The target is a putative pre-16S rRNA nuclease from a Phycisphaerae bacterium.

Target sequence: MLILAIDLGDKRTGLAVGDSTTGTVMPVEVLEVPRGPALLESLQNAVRDHGPERLVIGLPLNMDGSEGERAGICRAFGEALGSLVELPVCFQDERLSSEEANRRMARSGRTHGAKKKLRDALAACVVLEDYLRG

Starting binder sequence: NVSEATKAEYLVIAGFPLDFYKKQVLNGKSAEAIERAIYRSARNLVDDPEERRWLISYLSKNFKEFREELAAQ

All structures and binding effects described here are computed predictions, not measurements.

Problem. The starting binder is the first incumbent, the design to beat. How does it respond to I13R+K29E?

Solution. Predicted binding is weaker, with no reliable pose. In helix 1, I13 lies against target R104 and R107, which might repel an arginine, while loop residue K29 only grazes the target. Neither replacement can be blamed separately.

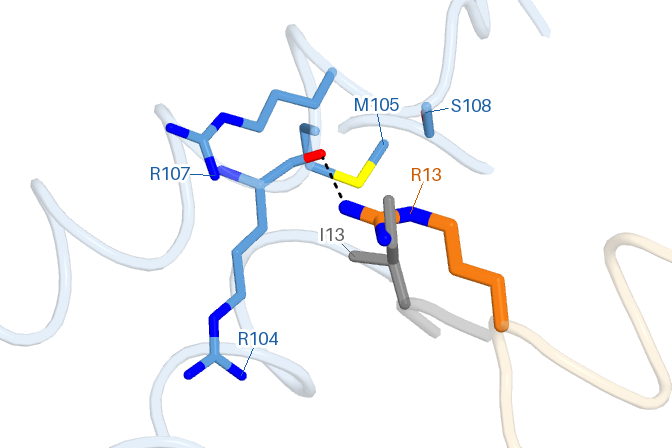
I13R near target R104 and R107, with the old side chain gray, the new one orange and target residues blue. Here and below, any dashes link polar atoms that lie close in one sampled model; the text goes by what most predictions agree on, which may be fewer bonds.

Problem. What does G15A do in helix 1?

Solution. Expected affinity holds level. Glycine skims target V25, M26 and P27, and alanine finds no lasting contact, so the added methyl group seems to contribute little.

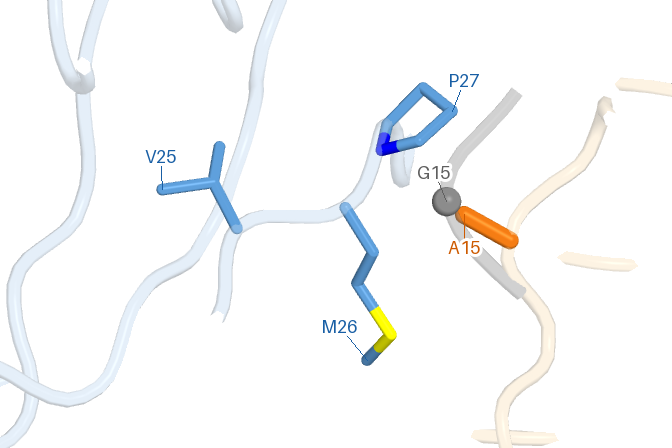
G15A near target V25, M26 and P27.

Problem. How does the loop replacement D47Y fare?

Solution. There is no appreciable predicted change. Aspartate forms a salt bridge with target K117, whereas tyrosine rests against K117 and E32 and hydrogen-bonds to E32. The new interactions may simply offset the lost charge pair.

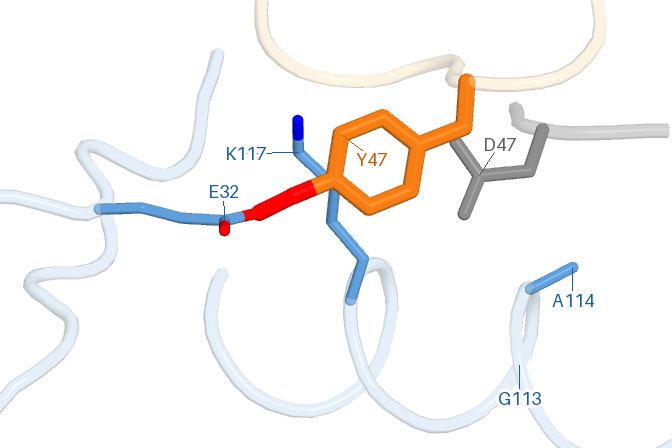
D47Y near target E32 and K117.

Problem. What follows from E9H+A14P+R40Y+L45I?

Solution. The design is predicted to destabilize the complex and cannot be placed reliably. In the incumbent's helix 1, E9 touches target S108 and A14 touches L118. In helix 2, R40 pairs with target E29 and D49, and L45 covers P27 through E29. A helix-breaking proline and the removal of salt bridges are plausible causes, but neither is isolated.

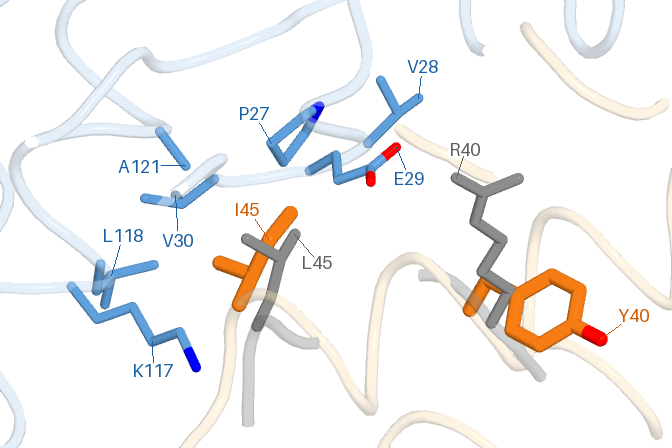
L45I and R40Y with target P27, V28, E29 and K117.

Problem. What happens with S41A in helix 2?

Solution. A large predicted gain makes this design the incumbent. Serine hydrogen-bonds to the backbone of target V28, while alanine keeps only the packing against that residue. The pose shifts, bringing binder F16 onto target V25, M26 and P27. A small nonpolar side chain probably lets the binder settle more favorably on this strand, even at the cost of a hydrogen bond.

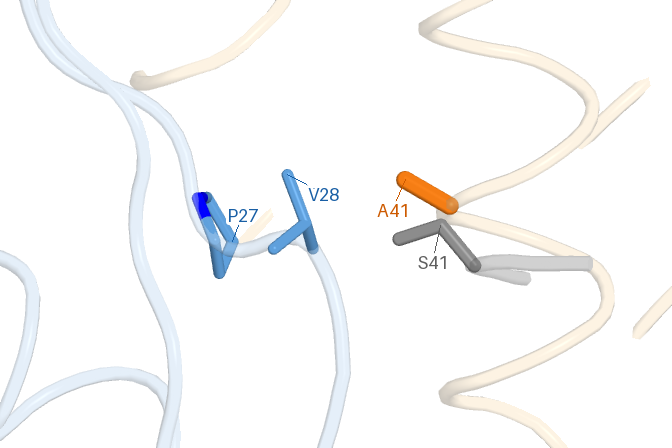
S41A beside target P27 and V28.

Problem. How does P17L+K23I+N44E+E51P compare with the new incumbent?

Solution. Predicted binding is about the same. In helix 1, L17 extends proline's contact with target M26 to P27, and I23 touches T22 and T24 as lysine does. In helix 2, E44 keeps its backbone hydrogen bond to target K117 but puts a negative charge near E29. Position 51, in helix 3, makes no steady contact either way. Extra packing and repulsion may cancel.

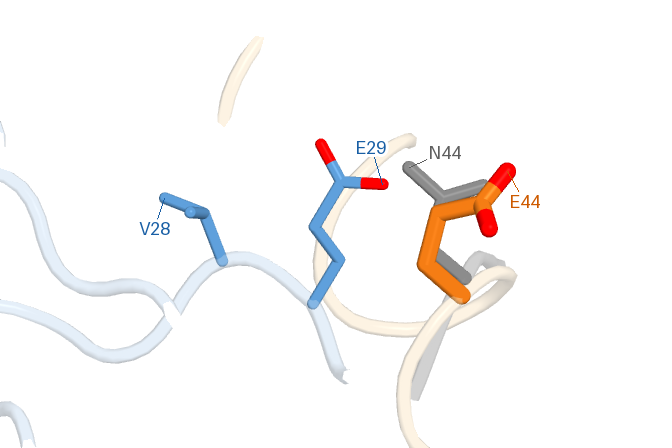
N44E beside target V28 and E29.

Problem. What is the effect of I13N+K29L+L45F+E51D?

Solution. The design is expected to reduce affinity sharply, and its pose is uncertain. Since the shift, I13 sits against target L118 and L122, a greasy surface that should suit asparagine poorly. L45F also enlarges a contact on the target strand, while positions 29 and 51 are peripheral. The individual effects cannot be separated.

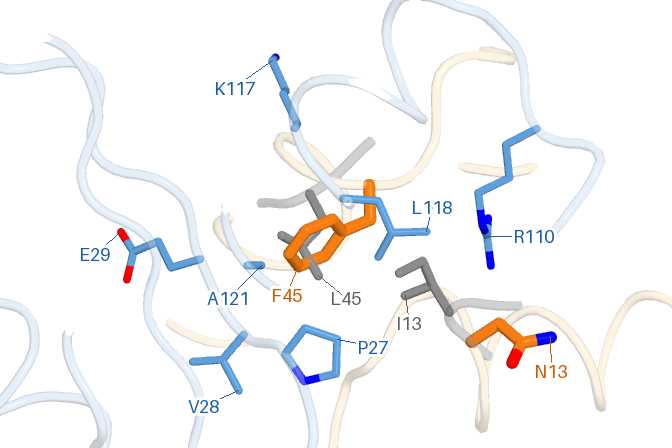
L45F and I13N with target P27, V28, E29 and L118.

Problem. How does the binder take E9R+F16M+D19F+L45F?

Solution. Predicted binding is much weaker. R9 gives up glutamate's hydrogen bonds to target S108 and G109 and approaches the like-charged K115. Also in helix 1, M16 covers less of the target than phenylalanine, and F19 leans on target T24. F45 reaches further, to target K117, L118 and A121, yet binder I13 loses L122 and binder N44 loses its bond to K117. The ring may be wedging the surfaces apart, though the other replacements could also be responsible.

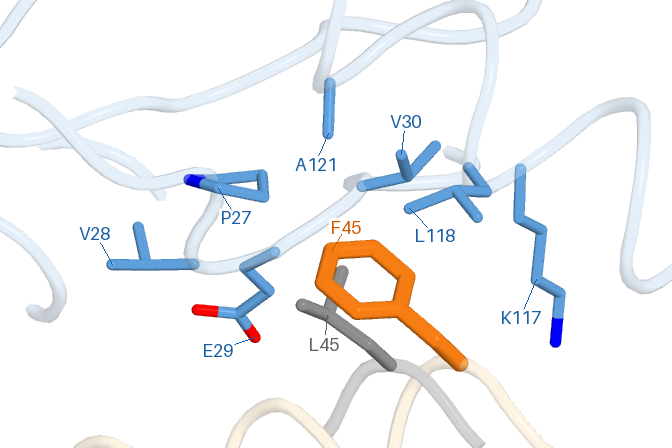
L45F with target P27, V28, E29, K117, L118 and A121.

Problem. What does A41Y do?

Solution. The result is a large predicted loss. Tyrosine leaves target V28 for P27, and binder P17 comes away from target M26. The ring probably cannot fit the close approach that alanine allows.

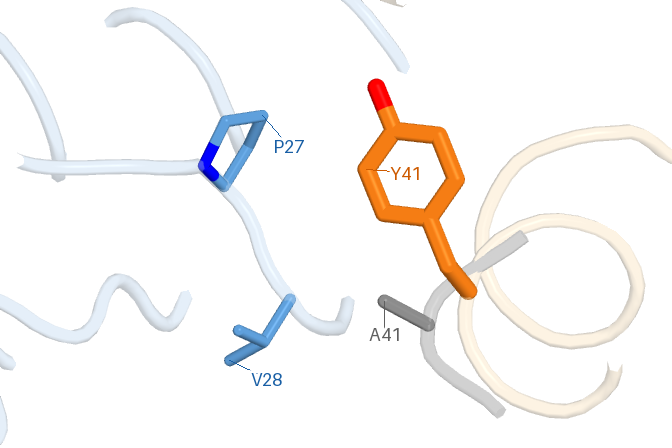
A41Y beside target P27 and V28.

Problem. What comes of I13E alone?

Solution. It is predicted to destabilize the complex severely, leaving no dependable pose. Isoleucine's partners are target L118 and L122, and burying a carboxylate against leucines is costly. This isolated replacement suggests that position 13 needs a hydrophobic side chain, consistent with the earlier arginine and asparagine designs.

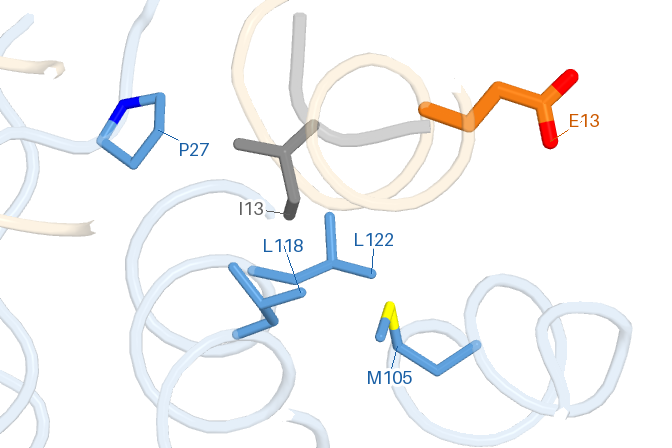
I13E laid onto the incumbent's pose, near target P27, M105, L118 and L122.

Problem. How does E9Q+A37Y perform?

Solution. The pair is expected to enhance affinity and becomes the incumbent. Q9 trades target S108 and G109 for packing on M105 and a hydrogen bond to the K115 backbone. In helix 2, A37 hardly reaches target M26, whereas tyrosine spans V17, M26, V28 and H50 and hydrogen-bonds to H50. Either the neutral amide or the broader coverage could account for the gain.

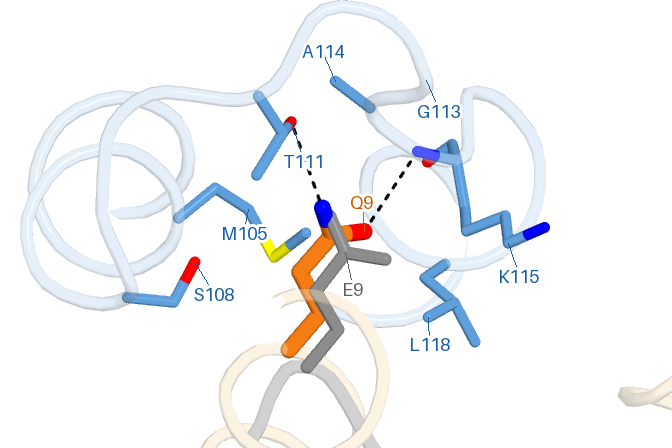
E9Q among target M105, S108 and K115.

Problem. What results from A8L+F20Y+Q24L+D47S?

Solution. Predicted binding is far weaker, and no clear pose emerges. In the incumbent's helix 1, A8 meets target S108, F20 lies across T24 through M26, and Q24 meets D19. Crowding at position 8, a buried hydroxyl at 20 or a leucine beside an acid could each hurt. Serine also cannot keep D47's salt bridge to target K117, although the D47Y design tolerated losing it.

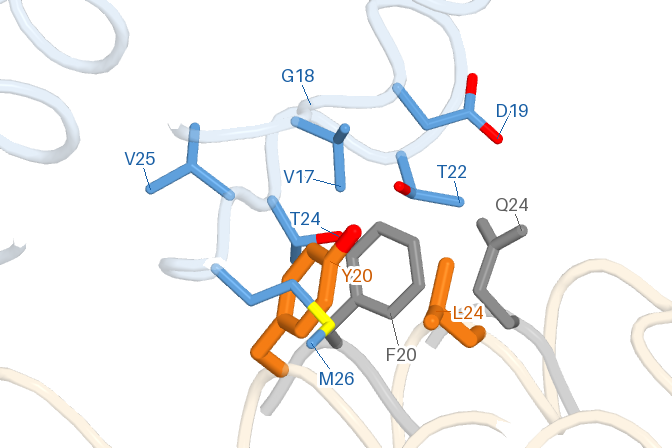
F20Y and Q24L laid onto the incumbent's pose, near target D19, T24, V25 and M26.

Problem. Where does A5D+Q9E+Y10L+Y37I leave the binder?

Solution. Expected affinity is essentially unchanged. Near the start of helix 1, D5 makes a backbone hydrogen bond with target R110, and E9 forms a salt bridge with the same arginine. Meanwhile, L10 retains little of tyrosine's contact with target L118, and I37 only brushes M26 and H50. The polar gains may balance the thinner packing.

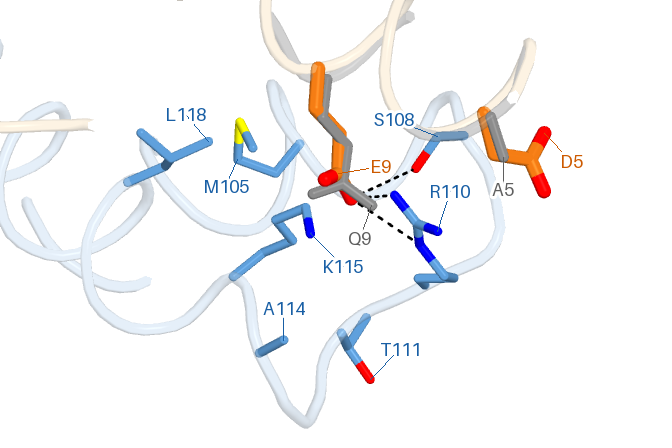
Q9E and A5D near target M105, R110 and K115.

Problem. What is the effect of N27Q in helix 1?

Solution. Predicted binding stays where it is. Both amides rest on T22 in a target loop, so the extra methylene apparently offers nothing new.

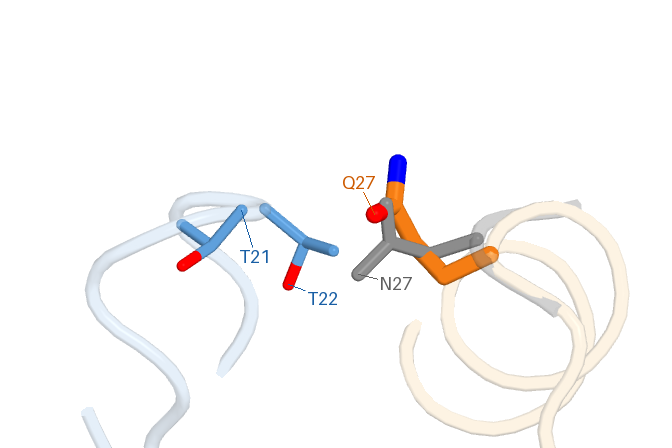
N27Q beside target T21 and T22.

Problem. How does A8S+F16I+F20Q+D47M fare?

Solution. The design shows a steep predicted loss and has no trustworthy pose. The incumbent's F16 reaches from target V25 through P27 to L122, C125 and E129, and its F20 covers T24 through M26. Both rings go, and the contacts of A8 with target S108 and D47 with K117 are put at risk. A polar glutamine at 20 is a plausible culprit, but is not tested alone.

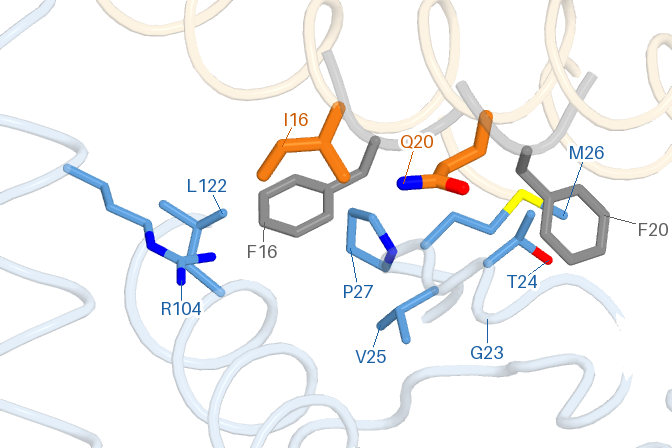
F16I and F20Q near target T24, V25, M26, P27 and L122.

Problem. What happens with F16D+P17M+N44K+S57G?

Solution. This design is predicted to stabilize the complex and takes over as incumbent. K44 keeps the backbone bond to target K117 and adds salt bridges to E29 and D49, a good match for that acidic patch. M17 retains target M26 and may regularize helix 1 by replacing proline. Position 57, in helix 3, has no steady contact. D16 keeps only target M26 and P27, but binder V12 gains L122 and binder I13 gains P27. The ring at 16 is thus dispensable here, though no single replacement can claim the gain.

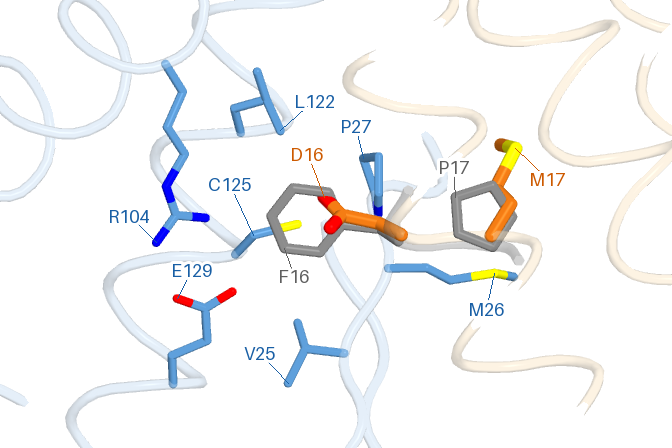
F16D and P17M near target M26, P27 and L122.

Problem. What does Y37L do?

Solution. The replacement is neutral for predicted binding. Leucine keeps target M26 but gives up V17, V28 and the hydrogen bond to H50. Tyrosine's wider reach appears unnecessary in this setting, which the contacts alone do not explain.

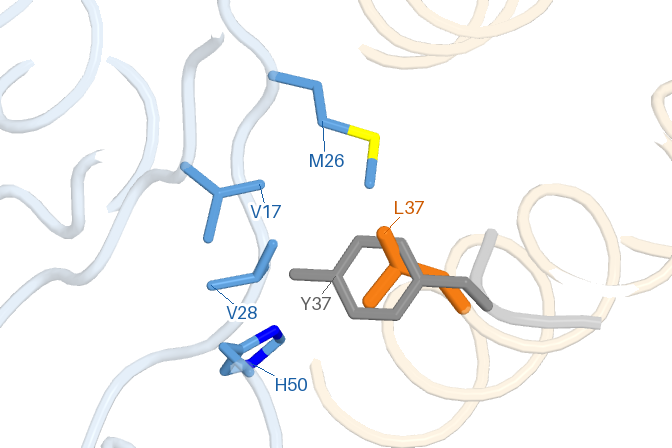
Y37L with target V17, M26, V28 and H50.

Problem. What follows from A41F?

Solution. It is expected to reduce affinity. Phenylalanine turns from target V28 toward D49 and H50, while binder V12 loses target L122 and binder I13 loses L118. As with tyrosine, bulk here seems to disturb the seating of helix 1.

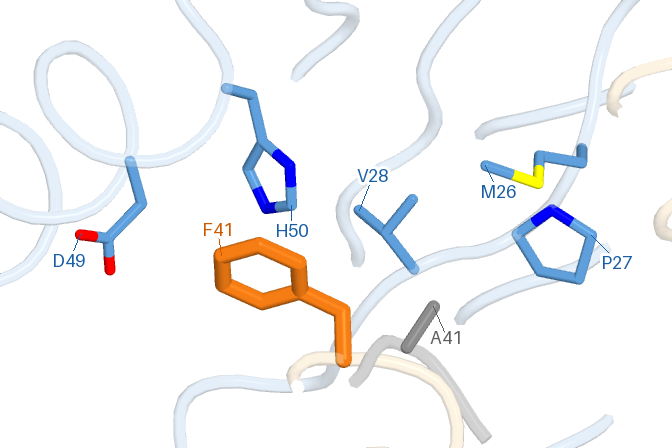
A41F with target V28, D49 and H50.

The best design overall is the last incumbent, which carries E9Q+F16D+P17M+A37Y+S41A+N44K+S57G. Its predicted binding is far stronger than that of the starting binder, and its interface is modelled with confidence.

Final binder sequence: NVSEATKAQYLVIAGDMLDFYKKQVLNGKSAEAIERYIYRAARKLVDDPEERRWLIGYLSKNFKEFREELAAQ

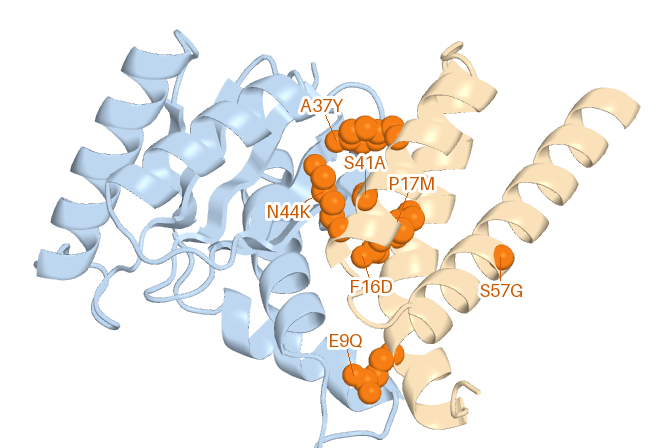
The final complex, with the target pale blue, the binder pale orange and the side chains that differ from the start as orange spheres.

For this target, the predictions favor a binder whose first two helices cover the strand around target M26 through E29 and the helix bearing L118 and L122. The clearest preferences are a small nonpolar alanine at binder position 41, against target V28, and a hydrophobic isoleucine at 13, against the two leucines. Binder F20 over target M26 and L45 over P27 through E29 also seem worth keeping, although they are only ever replaced in combination.

Around that core, the predictions favor lysine at binder position 44, facing target E29 and D49, and accept glutamine or glutamate at 9, both on evidence from combined replacements. Binder position 37 takes tyrosine or leucine, and positions 15, 27 and 47 tolerate the single replacements tried. The things to avoid are aromatic bulk at 41, charged or polar side chains at 13 and, more tentatively, polar groups at 20 or a ring at 45.